# Substitutions in a nanobody against a Hymenobacter T9SS sorting domain protein

The target was a T9SS type A sorting domain-containing protein from Hymenobacter sp.

Target sequence: MTTIDANGGVTTQTVTFVIPAAPLPVELTALTAQAVQNRDALLTWTTASEVNSAYFDVERSLDGTSYTKIGQVAAKGNSTTSSNYTFTDASVAARANGAVYYRLHQVDRDATASYSPVRTVSFTKVAAVALSLYPNPAQNATTLDVSALPATGTYQVLVLDATGRAVRTVSVGGGQLQTLNLTDLASGTYQVLVTGTLANGDALRQVIRLTKE

Starting nanobody, numbered sequentially along the chain: QVQLQESGGGLVQTGGSLRLSCKASGRTFSLQLMAWSRQAPGKQREFVASILLSDGSTYYSGSVKGRFTVSRDNAKETVYLQMNDLKPEDSAVYYCAAAEPGGGKYGYRYPGYWGRGTQVTVSS

Predicted complex (target, then binder):
Amino acid sequence: MTTIDANGGVTTQTVTFVIPAAPLPVELTALTAQAVQNRDALLTWTTASEVNSAYFDVERSLDGTSYTKIGQVAAKGNSTTSSNYTFTDASVAARANGAVYYRLHQVDRDATASYSPVRTVSFTKVAAVALSLYPNPAQNATTLDVSALPATGTYQVLVLDATGRAVRTVSVGGGQLQTLNLTDLASGTYQVLVTGTLANGDALRQVIRLTKE
Amino acid sequence: QVQLQESGGGLVQTGGSLRLSCKASGRTFSLQLMAWSRQAPGKQREFVASILLSDGSTYYSGSVKGRFTVSRDNAKETVYLQMNDLKPEDSAVYYCAAAEPGGGKYGYRYPGYWGRGTQVTVSS
């Protein structure tokens, strides 16, 4: 196709576009961002066509104003049909205080660029939880109550003696009551350390004092 | 800030060759793409060639493919345009441009950084 001027320049009143040598911009038709498993953000976007596109930078903001590049996705370059793209921002819920903001920085092969609209992803905050042991003091057994922790999580439980040595180690799923057997432990004071990862990616580390009688 | 400085332009006869250079200075570590464009009097600026600094991928307009080669130095601070088999229609001011993350404004199409240009004139 030859270059077509917008004024036509044809004798039969056929209106034709003079296509300039300069590349046409990428036509972005959709951009979505959604939470996955209250942990990750999945971005998807579509272009109707591409002329001389180079790449998309994925930019993220945790406060809605300051953006940083978190990844780059290579573009198709030239396409007369639609193209689909994805990007996953893994474990971003741990960084978020509620909402996370995304935009694309579209860069063409000639170094010209533009931004997409902003899309927002919201994550549910996991409230701080109080863990408990009962009975405490205990004789031969006690129950660690992790019923308030997410059922999808796995947590490490250490019973530490006065010197800090682990005398019991147990993995427990969230949303449960876990019995700790104390029968062969000497009477005294112990520390029960519970560690793991909450649904939003935050580290859990709590210590509960246990007394064995 | 990044500054771009082109050099190597001049007068050459049809069929001849020139090598343009674009040196980037300043905060260059975040540059991701460097490109050559050209503008002849009375015409719109047009894309010529570019190179991704990450992996060295190159792109060319159809009018220069096979005749021009874009390349970079090891430090990725200087980009070259080798122009062979020059024709009168290649006469233009050649501009270097560069892109980095976070450059520009939402809703506008913009280059990141631009040089001042270097004149190439191809005589018949």

All structures and binding outcomes were computed, not measured.

1. Predicted binding after G104->Y, in the binder's CDR3, was weaker. The glycine had only grazed target Y115, and the tyrosine variant could not be placed reliably on the target. The loop may have needed a small or flexible residue here. The starting nanobody remained the current lead.

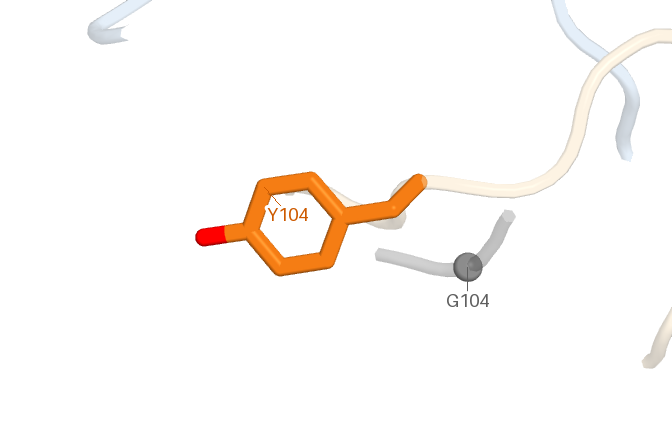
G104->Y laid onto the earlier pose, with the old residue gray and the new orange; target residues, blue in close-ups, are too distant to be drawn. Here and below, any dashes link polar atoms that lie close in one sampled model; the discussion ignores those that don't recur across predictions.

2. Per the model, Y59->F in CDR2 moved binding upward relative to the current lead. Both rings lay against target R109, so that contact did not need the hydroxyl. Elsewhere, binder Q32 and P101 lost their packing against target Y55 and K69, respectively, and binder G102 lost a backbone hydrogen bond to target E59. The contacts did not explain the gain. This design became the current lead.

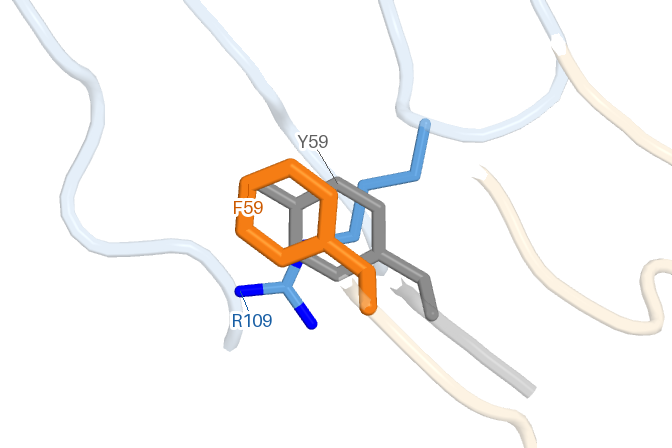
Y59->F beside target R109.

3. The design carrying G103->E in CDR3 was predicted to bind more weakly than the current lead. Glutamate, like glycine, merely brushed target Y115, while the binder shifted and its Q32 lost a hydrogen bond to target D57. The substitution appeared to disturb the fit without finding a partner for its charge, and was dropped.

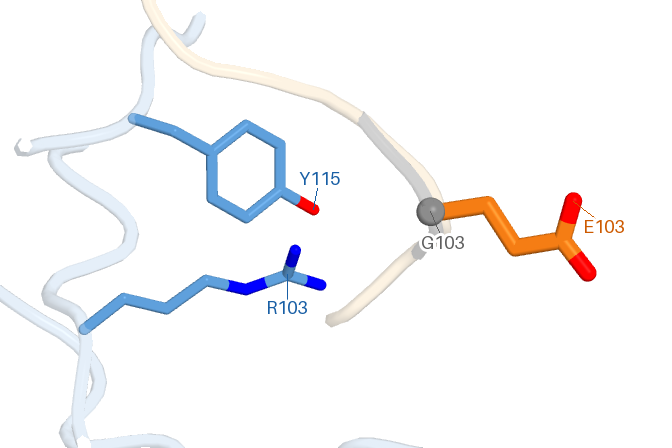
G103->E with target R103 and Y115.

4. Computed binding after Y106->F in CDR3 was far weaker. The tyrosine had rested against target loop residues S116 and P117, whereas phenylalanine gave no dependable complex. This suggested that the hydroxyl mattered, although no hydrogen bond had been identified for it. Y106 was kept.

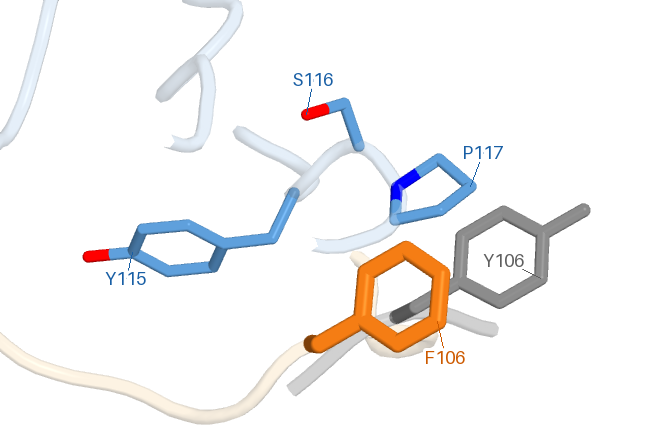
Y106->F laid onto the earlier pose, with target Y115, S116 and P117.

5. With Y106->W, modelled binding fell far below that of the current lead. Tryptophan offered a larger aromatic surface in place of the tyrosine that met target S116 and P117, but no convincing bound arrangement emerged. Aromatic character alone was apparently insufficient, and tyrosine again stayed.

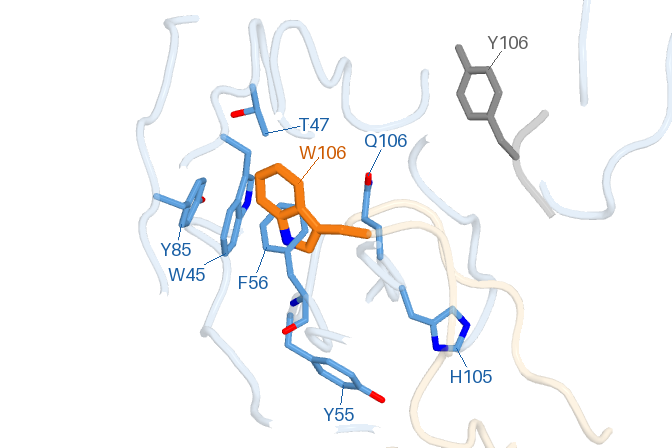
Y106->W laid onto the earlier pose, with target residues including W45, Y55, F56 and H105.

6. The G102->E design, altered in CDR3, was expected to bind about as strongly as the current lead. Both residues made a backbone hydrogen bond to target Y115. Such a bond needs no particular side chain, and the carboxylate added no contact, which probably accounted for the even result. The substitution was not retained.

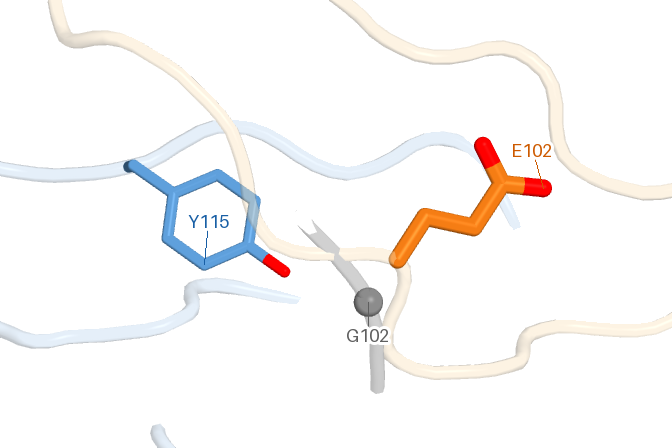
G102->E near target Y115, with the old binder laid onto the new pose.

7. Binding after P111->V in CDR3 was predicted to be weaker. Proline had made only glancing contact with target strand residues A111 and T112, and valine packed against both. Closer packing was therefore not enough, perhaps because the proline ring had held the loop in a useful shape. Proline was kept.

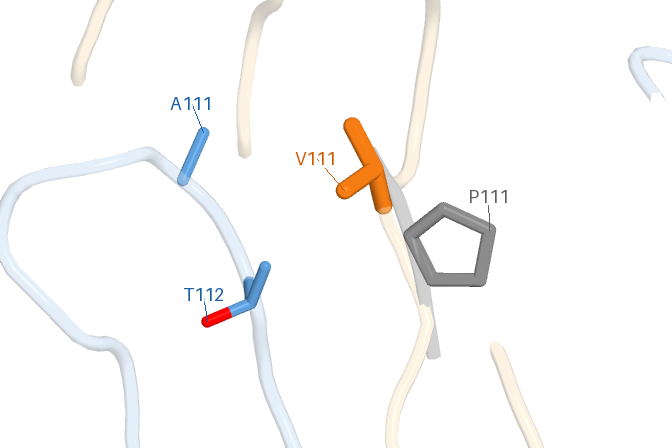
P111->V near target A111 and T112, with the old binder laid onto the new pose.

8. In the model, Y110->H in CDR3 moved binding neither appreciably up nor down. Histidine preserved the main-chain hydrogen bond to the backbone of target A113, and binder G103 gained a backbone hydrogen bond to target Y115. Position 110 seemed to recognize this strand mainly through its backbone. The current lead was unchanged.

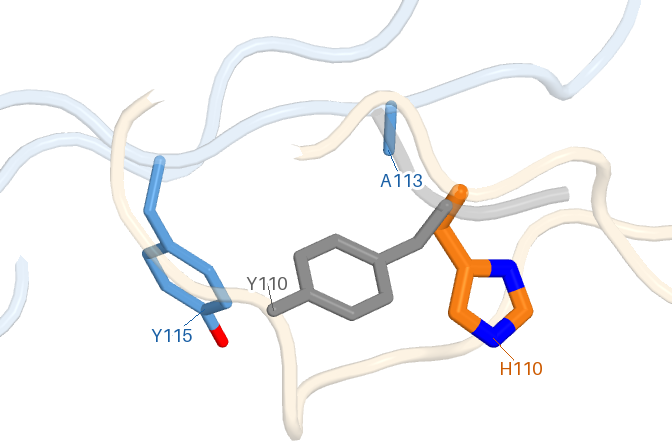
Y110->H with target A113 and Y115.

9. With A99->E in CDR3, the binder was predicted to bind about as strongly as the current lead. Alanine had touched target A111. In a shifted pose, glutamate also reached target V107 and A113 and hydrogen-bonded to target Y55 and H105. Binder Y110 gained packing against target S114, and binder G112 paired its backbone with that of target A111. The cost of stripping water from a carboxylate may have offset these additions. Glutamate was not carried forward.

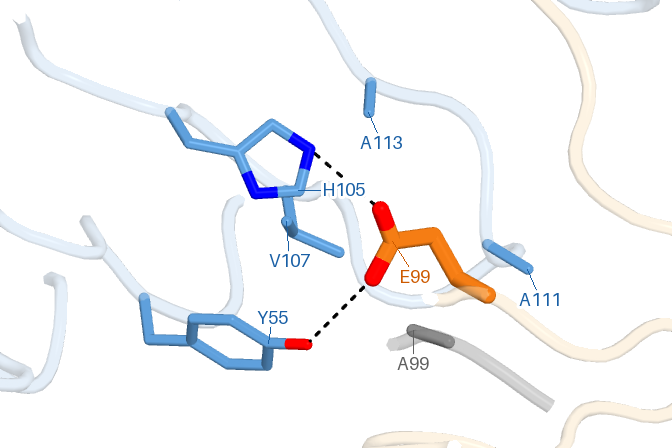
A99->E among target Y55, H105, V107, A111 and A113.

10. Modelled binding after L33->D in CDR1 was far weaker. Leucine had nestled against target Y55, R109 and A111, and the aspartate variant had no well-defined placement. Despite the nearby arginine, a short, charged side chain was probably a poor replacement for this nonpolar packing. Leucine stayed.

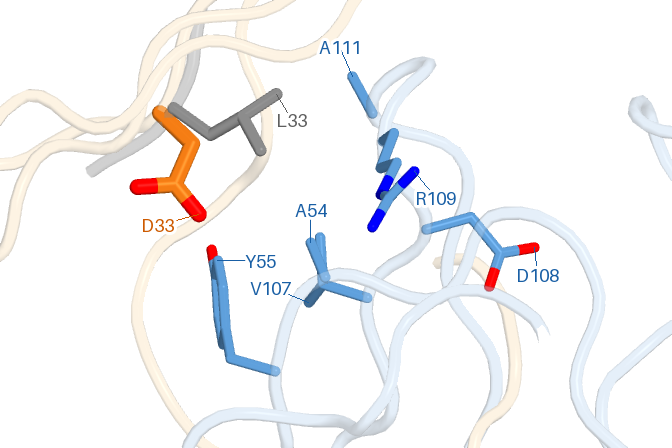
L33->D laid onto the earlier pose, with target residues including Y55, V107, R109 and A111.

11. Per the model, A99->L moved binding upward from the current lead. Leucine extended alanine's contact with target A111 to V107 and A113, covering the nonpolar patch that glutamate had reached, plausibly at a lower cost in desolvation. As the pose adjusted, binder F47 met target N52 and binder F59 met target A54, while binder Q32 lost its hydrogen bond to target K69. This design, carrying F59 and L99, became the current lead.

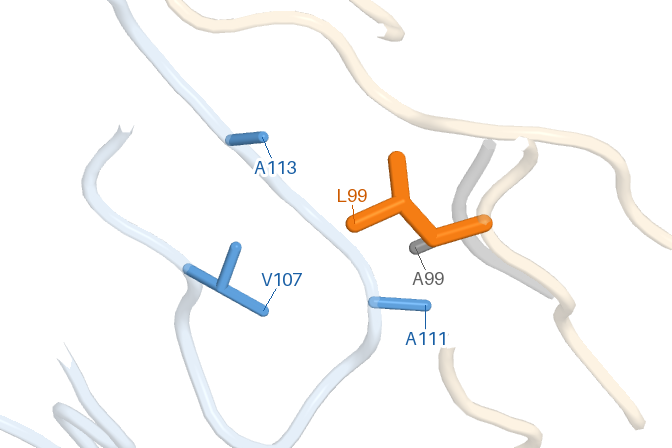
A99->L with target V107, A111 and A113, the old binder laid onto the new pose.

12. Y106->F was evaluated again, now alongside L99, and this binder was predicted to bind far more weakly than the current lead. Tyrosine had lain along target Y115, S116 and P117; without the hydroxyl, the binding geometry was again uncertain. The preference for tyrosine thus held in both backgrounds, and it was retained.

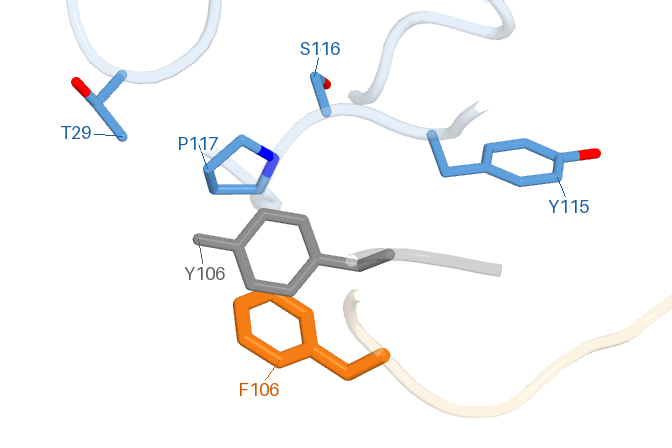
Y106->F laid onto the earlier pose, with target T29, Y115, S116 and P117.

13. Predicted binding after G102->P was far weaker. Glycine had lightly touched target H105 and Y115, whereas proline packed against Y115 and made a backbone hydrogen bond to it. The binder shifted, its Y110 gaining contacts with target H105 and A113, and its G112 a backbone bond with target A111. However, binder G103 lost its backbone hydrogen bond to target H105. That loss, or strain in the loop, may have outweighed the gains. Proline was rejected.

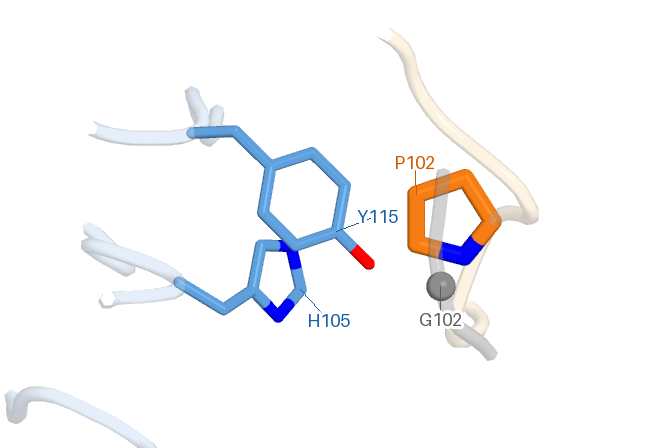
G102->P with target H105 and Y115.

14. G102->A moved computed binding sharply downward from the current lead. Alanine also formed a backbone hydrogen bond to target Y115, and again the pose shifted and binder G103 lost its bond to target H105. Glutamate had been tolerated at 102, but in an earlier lead that lacked this G103 bond. The need for glycine therefore seemed to depend on how the loop was seated. G102 stayed.

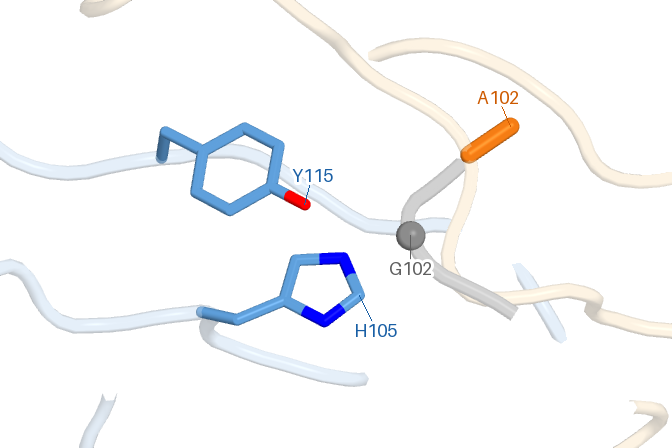
G102->A with target H105 and Y115.

15. The L99->K design was predicted to bind more strongly than the current lead. Lysine kept leucine's contacts with target V107, A111 and A113, presumably through its methylene chain. In the shifted pose, binder Q32 regained its hydrogen bond to target K69 and binder G103 added a backbone bond to target Y115, while the contacts with target N52 and A54 were lost. No salt bridge appeared for the lysine. It may have covered the patch while keeping its charge better solvated than the shorter glutamate could. This design became the current lead.

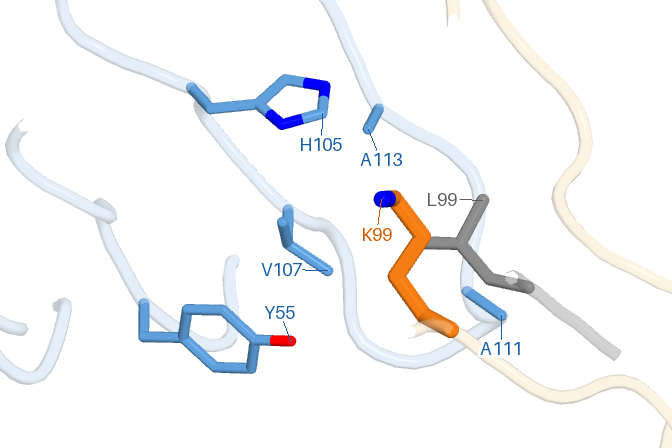
L99->K among target Y55, H105, V107, A111 and A113.

16. Binding after G104->F was computed to be far weaker. Glycine had scarcely contacted target Y115, and phenylalanine, like tyrosine before it, left the complex without a reliable geometry. Both results suggested that a bulky ring did not suit this part of CDR3, whether through crowding or lost backbone freedom. The substitution was discarded.

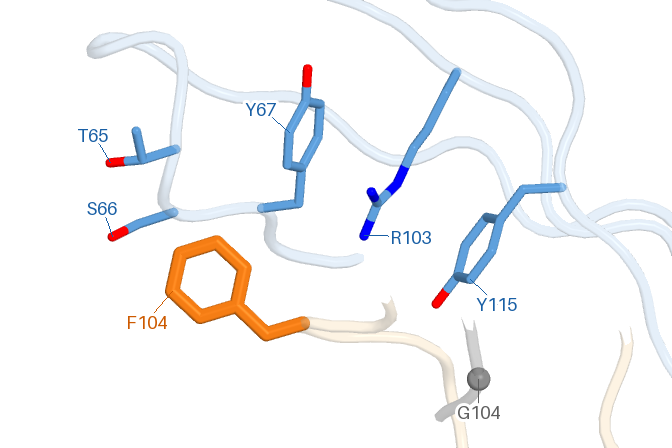
G104->F laid onto the earlier pose, with target T65, S66, Y67, R103 and Y115.

The best design overall carried Y59->F and A99->K, the latter reached by way of leucine. Its interface was modelled with confidence, and its predicted binding was far stronger than that of the starting nanobody.

Final sequence: QVQLQESGGGLVQTGGSLRLSCKASGRTFSLQLMAWSRQAPGKQREFVASILLSDGSTFYSGSVKGRFTVSRDNAKETVYLQMNDLKPEDSAVYYCAAKEPGGGKYGYRYPGYWGRGTQVTVSS

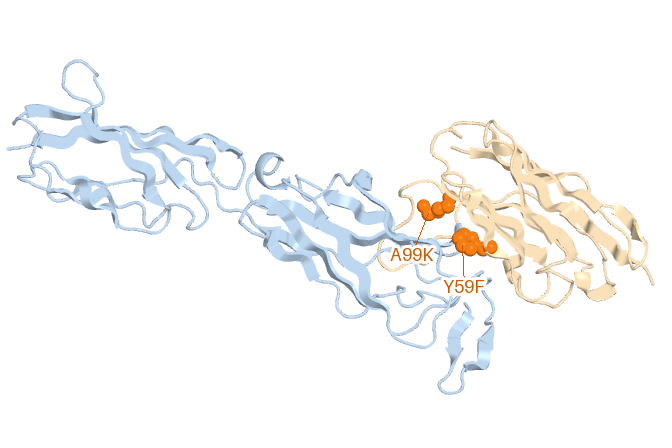
The whole final complex, with the target pale blue, the binder pale orange and the substituted side chains F59 and K99 as orange spheres.

The predictions favored a binder that surrounded target R109 and D110 with largely nonpolar side chains: L33, A35, F47 and, at 59, phenylalanine in preference to tyrosine. At binder position 99 they favored an aliphatic stretch long enough to cover target V107, A111 and A113, with lysine ahead of leucine and glutamate no better than alanine. At 106 they favored tyrosine against target Y115 to P117. Binder G103 and Y110 supplied backbone hydrogen bonds, and histidine served about as well at 110. Binder Q32 hydrogen-bonded to target Y55, D57 and K69, and binder R109 formed a salt bridge with target D108, although neither position was varied.

The predictions disfavored aspartate at binder position 33, phenylalanine or tryptophan at 106, and valine in place of P111. They also argued for leaving the CDR3 glycines intact, avoiding aromatic rings at 104, glutamate at 103 and, at least alongside L99, alanine or proline at 102. Added contacts alone did not ensure stronger predicted binding, and residues that hardly met the target appeared to matter by shaping the loop that did.